# Reading a minibinder interface on cytochrome c

An arginine sits on a surface loop of the target, an Alteromonadaceae cytochrome c, offering both a positive charge and a long side chain to lean against. An isoleucine and a proline follow it, and helices flank the loop. Facing this site is a three-helix minibinder of 68 residues.

Target sequence: MKSFTQSLAKCTLVAALLGASSITVAAEMSVKQAKSAVEFRQSIFQLLKSNIGPLGAMAKGRIPMNEAVIETNAIRMEQLSFMITDYFKADTRGTGVKSGSLDKIWEDQAGFAQKAQDLSTASAALLATVKAKDTANYKSAIGAVGKTCKACHDDYKAD

Starting binder: SEEDSEEFEELLKELRELLKEYWEKNGDKDDDEEMEMSIDQYVNGYKRSGDIEALKDMIEELKEKLAK

Predicted starting complex, target first:
């Protein structure tokens, strides 16, 4: 009779301890992972901004066209654009970590991946244009790259 | 050599000043951060290549453009 109640008390105590430990560990690891993910995403877009800046200035006539700079930066932007979807795989919503990204990224991953691909395609087209010495099309090819950045911004980035 | 390295650095400084002057003639006065970022990337191309002859050619081209 008396051993029956002791068995119930032991089972209850074990369950409470396991539950508390799991909650604490999971919460702390999730926040650290989210901070790192957000930092890497921001770094990719800062590097993209840094590489498109001189190209935009050339297209606007603020500095002279420079084919070596266009070629270098088109190569860089194509590679950076390949990294976008890899660094956006971890969904950081619900962690409390601030992000400039809209929920639409996680709800429409195929659409987001297409925008990254469009940037890669436009960057490759710019590279081909400069390698062909097709000077008449430098401005429009640079403009096409900028247009892909704006399109992704409008659909997937918060203000 | 040290003399060639010093000449290259002086040419890079000259390029930066010419690009700033060109931007001020042809750009928007309120875009100082965009100007600095654009000029830095432009100049860094020559730093990486080390192509002193291409650097001299661009400086000469800029001087001609600014003379107009």
């Amino acid at each position: 009779m008396k051993s029956f109640t002791q068995s119930l008390a032991k089972c209850t105590l074990v369950a409470a301890l396991l539950g508390a430990s799991s909650i604490t560990v999971a919460a702390e690891m999730s926040v650290k992972q989210a901070k790192s993910a957000v930092e890497f995403r921001q770094s990719i877009f800062q590097l993209l901004k840094s590489n498109i800046g001189p190209l935009g200035a050339m297209a606007k006539g603020r500095i002279p066209m420079n084919e070596a700079v266009i070629e270098t930066n088109a190569i860089r932007m194509e590679q950076l654009s390949f990294m976008i979807t890899d660094y956006f795989k971890a969904d950081t919503r619900g962690t409390g970590v601030k992000s400039g990204s809209l929920d639409k990224i996680w709800e429409d991953q195929a659409g987001f991946a297409q925008k990254a691909q469009d940037l890669s395609t436009a960057s490759a087209a710019l590279l081909a244009t400069v390698k062909a010495k097709d000077t008449a099309n430098y401005k429009s090819a640079i403009g096409a790259v900028g247009k892909t950045c704006k399109a992704c911004h409008d659909d997937y980035k918060a203000d | 050599s040290e003399e060639d390295s010093e000449e290259f650095e002086e040419l890079l400084k000259e390029l930066r000043e010419l690009l700033k002057e060109y931007w001020e003639k042809n750009g928007d006065k309120d875009d100082d951060e965009e100007m600095e970022m654009s000029i830095d990337q432009y100049v860094n191309g020559y730093k990486r290549s080390g192509d002193i002859e291409a650097l001299k050619d661009m400086i000469e081209e800029l001087k001609e453009k600014l003379a107009k």

All structures here are computed, so every effect on binding is a prediction, not a measurement. Each mutant changes the binder and is compared with the running best, initially the starting design. Only improvements are carried forward.

## Mutant 1

Q: May I ask whether W to M at position 23 reduces the predicted hold on the target?

A: Yes, it does. In the binder's first helix, W23 rests against target A57, R62 and I63, whereas methionine reaches only I63. The broad ring probably covers this patch better than a thin chain.

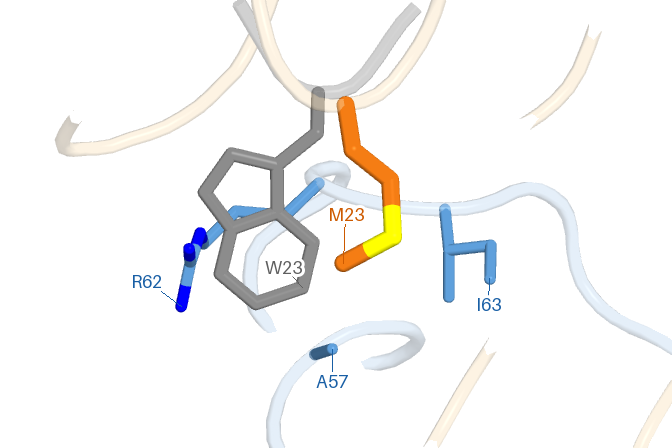
W to M at position 23 near target A57, R62 and I63, with the old side chain gray, the new orange and the target's residues blue. Here and below, any dashes link polar atoms that lie close in one sampled model; the text goes by what most predictions agree on, which may be fewer bonds.

## Mutant 2

Q: Sort this set as stronger, weaker or unchanged: Y to A at position 22, E to D at 34 and R to Y at 48.

A: A weaker predicted binder. Alanine gives up Y22's packing against target R62, I63 and P64, and position 34's salt bridge moves from target R62 to K49. Removing a positive charge near target R76 evidently does not compensate.

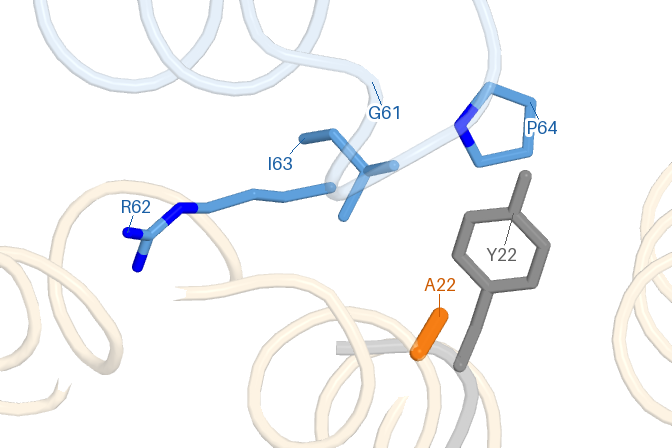
Y to A at position 22, beside target R62, I63 and P64.

## Mutant 3

Q: State whether M to Y at position 37, Y to V at 42 and R to W at 48 together favour binding.

A: Strongly unfavourable in the prediction, with no reliable placement on the target. Valine cannot reproduce Y42's hydrogen bond to the target P64 backbone, though either new ring could also contribute.

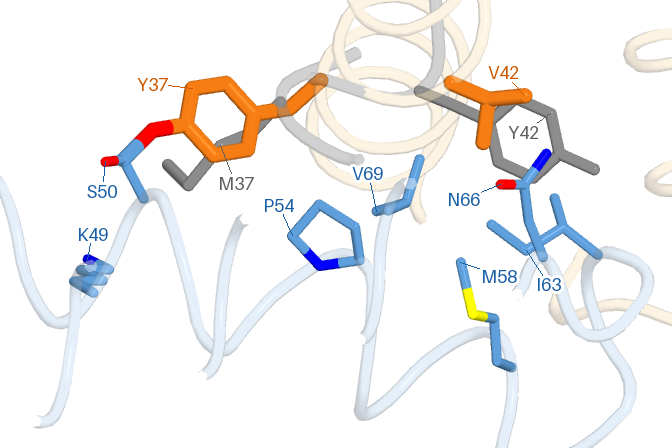
Y to V at position 42 and M to Y at 37, with target S50, I63 and N66.

## Mutant 4

Q: Do N to S at position 26, G to E at 27 and M to L at 58 loosen the hold?

A: Yes, the predicted hold falls sharply and the docking becomes uncertain. The original residues only graze the target's loop, so contacts do not explain this.

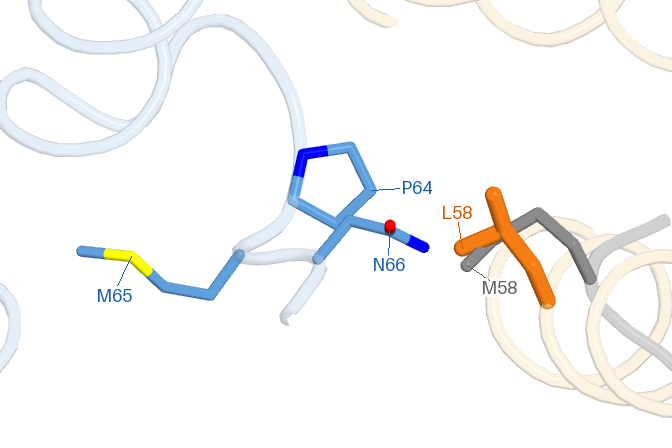
M to L at binder position 58, near target P64, M65 and N66.

## Mutant 5

Q: Stronger, weaker or unchanged: where do D to E at position 31, S to G at 38 and R to H at 48 belong?

A: Much weaker, by prediction, and without a dependable pose. Binder D31 originally pairs with target R62, while S38 meets target G53 and P54. Glycine may destabilise the second helix, but its effect is not isolated.

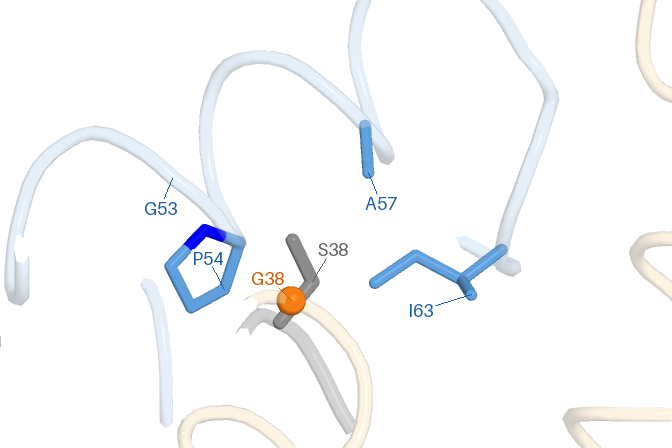
S to G at position 38, facing target G53 and P54.

## Mutant 6

Q: Is combining L to F at position 19 with Y to F at both 22 and 42 favourable or unfavourable?

A: Predicted to be very unfavourable, leaving the binder's placement unresolved. All three original residues touch target I63. Phenylalanine adds bulk at 19 and removes the tyrosine hydroxyls, so crowding or lost hydrogen bonding may be responsible.

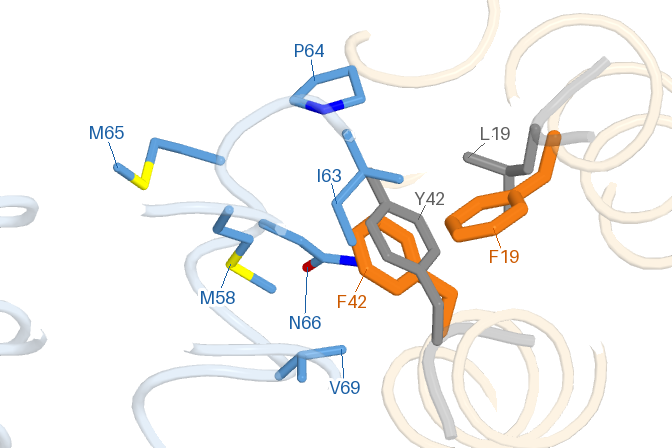
Y to F at position 42 and L to F at 19, around target I63 and P64.

## Mutant 7

Q: Do L to I at position 19, D to N at 31 and Q to S at 41 reduce the hold?

A: Yes, the modelled hold drops, and the new contacts are uncertain. Asparagine lacks the charge that pairs with target R62, and serine may be too short to replace Q41's hydrogen bond to target S50.

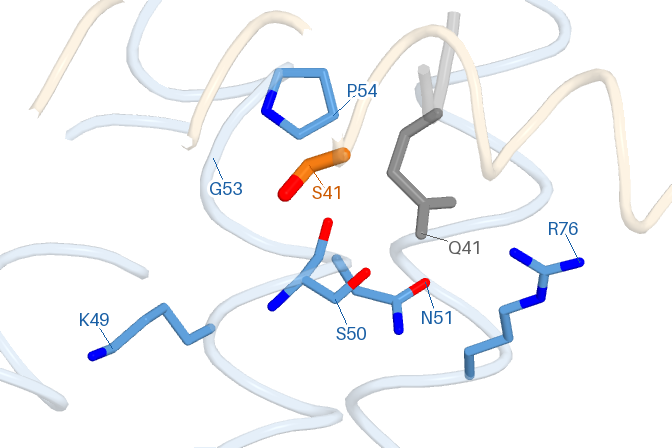
Q to S at position 41, near target S50 and P54.

## Mutant 8

Q: Sort L to Q at position 19, N to T at 26 and L to I at 62: stronger, weaker or unchanged?

A: About unchanged in predicted binding, so the running best stays. The binder shifts, and its positions 19, 22 and 62 lose their packing on the target's loop. New salt bridges from binder D28, D31 and E33 to target R62, K60 and K49, respectively, may offset that loss.

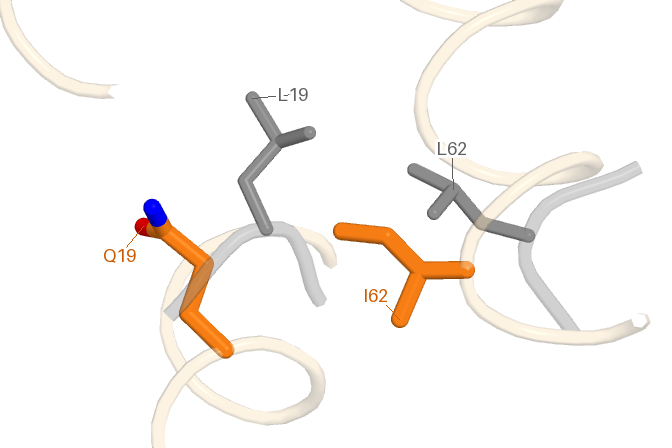
L to Q at position 19 and L to I at 62, with the old binder overlaid on the new pose.

## Mutant 9

Q: State whether W to E at position 23, Q to T at 41 and R to Y at 48 favour binding.

A: Highly unfavourable as modelled, with no trustworthy pose. Glutamate puts a charge where a ring covers target A57 and I63, and threonine probably falls short of target S50.

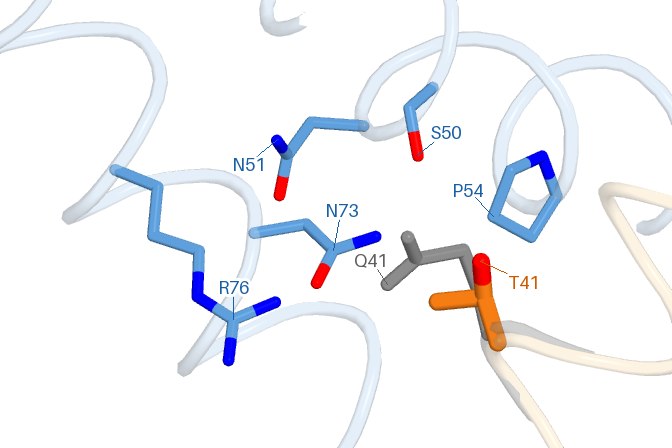
Q to T at position 41, with target S50, P54 and N73.

## Mutant 10

Q: Might L to F at position 19, S to Q at 38 and Q to N at 41 weaken the hold?

A: Yes, the predicted hold is far weaker, and no clear docking emerges. Binder S38 and Q41 both lie against target P54, so lengthening one while shortening the other may spoil a close fit.

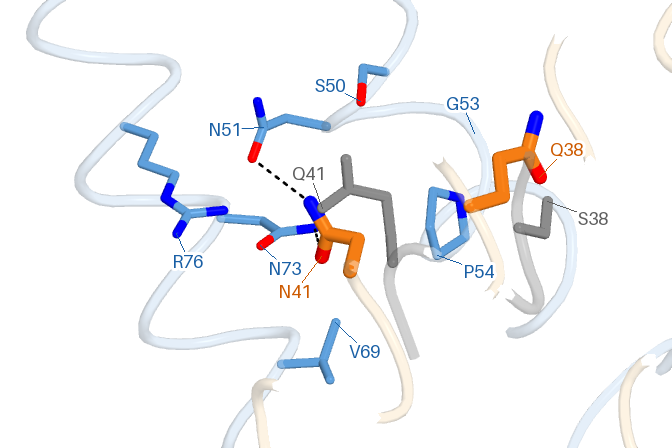
Q to N at position 41 and S to Q at 38, by target S50, G53 and P54.

## Mutant 11

Q: Which bin takes Y to L at position 42: stronger, weaker or unchanged?

A: Weaker, the model predicts. Leucine keeps target I63 and picks up V69, but loses target M58, N66 and the hydrogen bond to the P64 backbone. Binder L19 also leaves target I63. A purely oily side chain seems insufficient here.

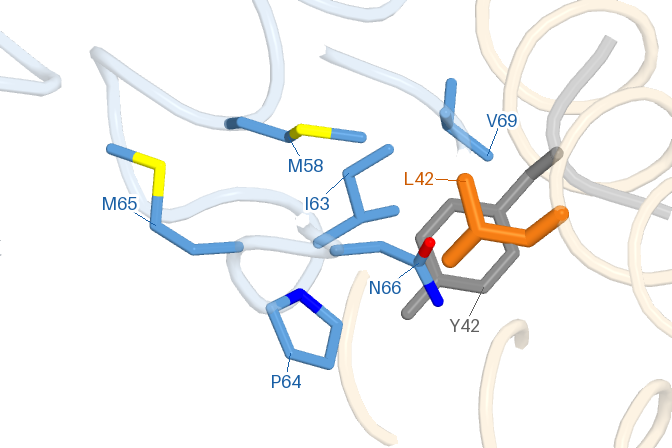
Y to L at position 42, among target M58, I63, P64 and V69.

## Mutant 12

Q: State whether M to N at position 37 is favourable or unfavourable for binding.

A: Favourable in the prediction, and this becomes the running best. On the second helix, M37 merely leans on target K49 and S50, whereas asparagine hydrogen-bonds to the side chain and backbone of S50. A compact amide appears to suit this polar spot.

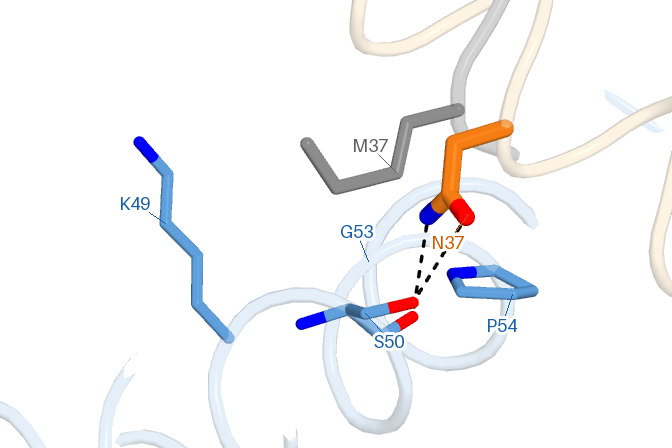
M to N at position 37, beside target K49 and S50.

## Mutant 13

Q: Do N to S at position 37, R to K at 48 and K to F at 65 reduce the hold?

A: Yes, the computed hold is reduced. The shorter serine loses the hydrogen bonds to target S50, a plausible cause. Lysine keeps a positive charge near target R76, and phenylalanine finds no lasting contact.

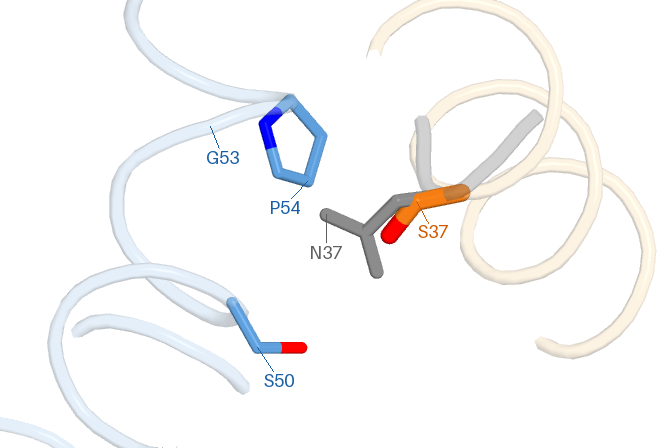
N to S at position 37, near target S50.

## Mutant 14

Q: Sort Y to R at position 22, Q to M at 41 and L to V at 62: stronger, weaker or unchanged?

A: A weaker predicted binder. Arginine preserves the loop packing and adds a hydrogen bond to the target G61 backbone. However, methionine forfeits Q41's hydrogen bonds to target S50 and N73, valine withdraws from target P64, and binder D31 loses its salt bridge.

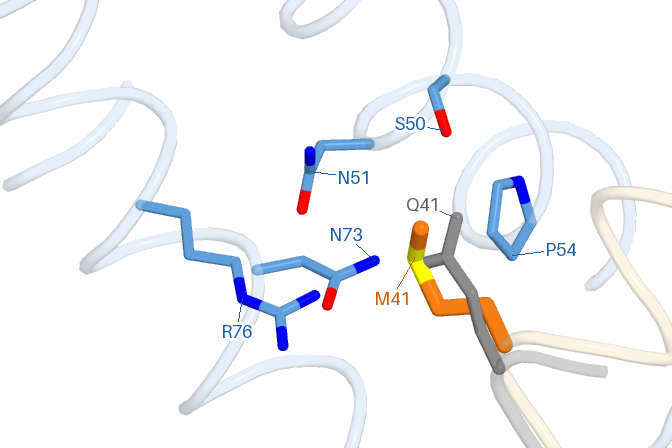
Q to M at position 41, with target S50, P54 and N73.

## Mutant 15

Q: Are L to F at position 19, E to Q at 34 and S to Q at 38 favourable or unfavourable together?

A: Markedly unfavourable for predicted binding, with the pose left in doubt. Glutamine at 34 lacks the charge for a salt bridge to target R62, and at 38 it may crowd target P54.

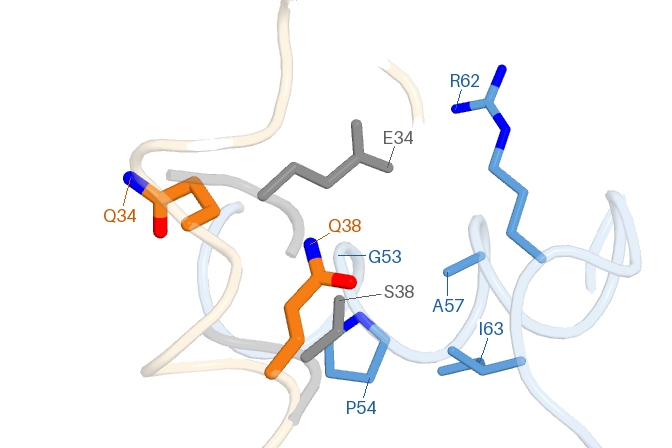
S to Q at position 38 and E to Q at 34, near target P54 and R62.

## Mutant 16

Q: May I ask whether S to A at position 38, I to V at 39 and Y to H at 42 reduce the hold?

A: No, the predicted hold becomes firmer, and all three join the running best. H42 keeps the bond to the target P64 backbone and adds hydrogen bonds to target N66, which binder Y46 releases. Helix-friendly A38 still meets target P54, while V39 only brushes target I63. Histidine's polar ring may help, but no mutant tests it alone.

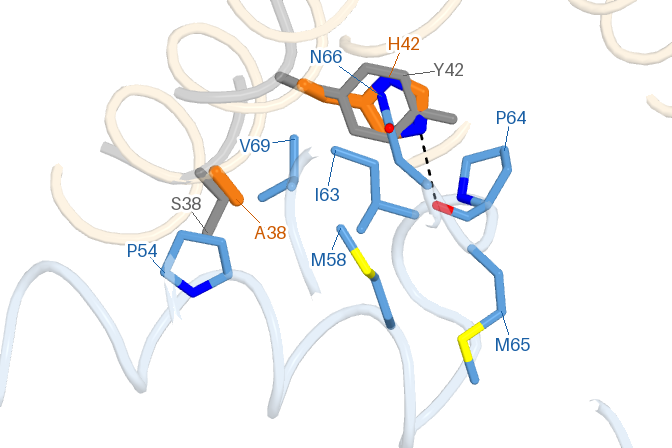
Y to H at position 42 and S to A at 38, with target P54, P64 and N66.

## Mutant 17

Q: Stronger, weaker or unchanged: where do D to G at position 28, D to T at 40 and S to V at 49 belong?

A: Stronger, by prediction, giving a new running best. Direct contacts explain little: G28 skims target R62, V49 skims target A68, and T40 has no stable partner. Elsewhere, binder W23 gains packing on target I63 as L19 loses it, and binder H42 settles against target P64, suggesting an indirect adjustment.

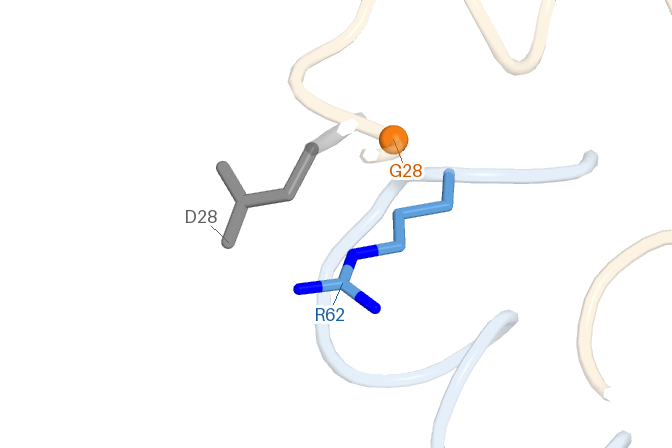
D to G at position 28, near target R62.

## Mutant 18

Q: State whether Q to W at position 41 is favourable or unfavourable.

A: Strongly unfavourable for modelled binding. Tryptophan touches target P54, V69, N73 and R76 but loses the hydrogen bonds to S50 and N73. Its bulk also seems to displace neighbours: binder N37 loses the target S50 backbone, and binder A38 loses target P54.

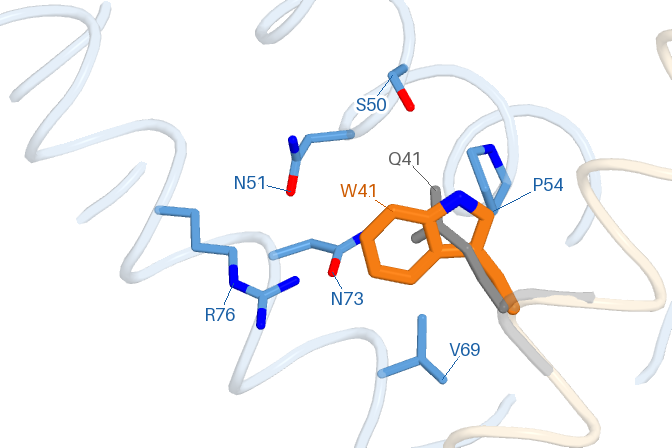
Q to W at position 41, among target P54, V69, N73 and R76.

## Mutant 19

Q: Does Q to M at position 41, on its own, reduce the hold?

A: Yes, the predicted hold is reduced. Methionine retains packing on target P54 but loses the hydrogen bonds to target S50 and N73. Since the two side chains are similar in size, the amide is probably what matters.

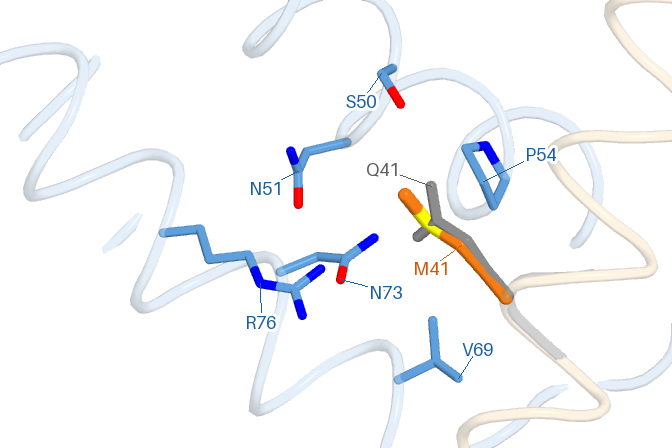
Q to M at position 41, facing target S50, P54 and N73.

## The overall best

Mutant 17 is the overall best, with far better predicted binding than the start and a confidently modelled interface. It carries D to G at position 28, M to N at 37, S to A at 38, I to V at 39, D to T at 40, Y to H at 42 and S to V at 49.

Final binder: SEEDSEEFEELLKELRELLKEYWEKNGGKDDDEEMENAVTQHVNGYKRVGDIEALKDMIEELKEKLAK

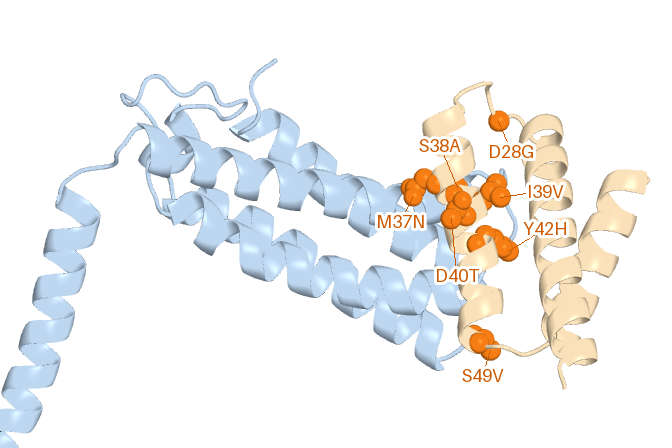
The final complex, with the target pale blue, the binder pale orange and side chains that differ from the start as orange spheres.

## What this target wants

Over the target's R62, I63 and P64, the predictions favour broad rings, supplied by binder Y22 and W23. Binder L19, M58 and L62 add nonpolar packing around target P64, and acidic binder E34 pairs with target R62.

Along the binder's second helix, they favour well-placed polar groups: N37 for target S50, Q41 for target S50 and N73, and H42 for target N66 and the P64 backbone. A small alanine at 38 fits against target P54, although the support for both A38 and H42 comes from a combined mutant.

The predictions argue against trimming the ring at 23, putting leucine at 42, or exchanging the amide at 41 for a hydrophobic side chain, especially a bulky one. Glycine and glutamine at 38 also look risky, though neither is tested alone. Overall, they favour a binder that covers the target's loop while keeping its hydrogen bonds to that loop and the neighbouring helices.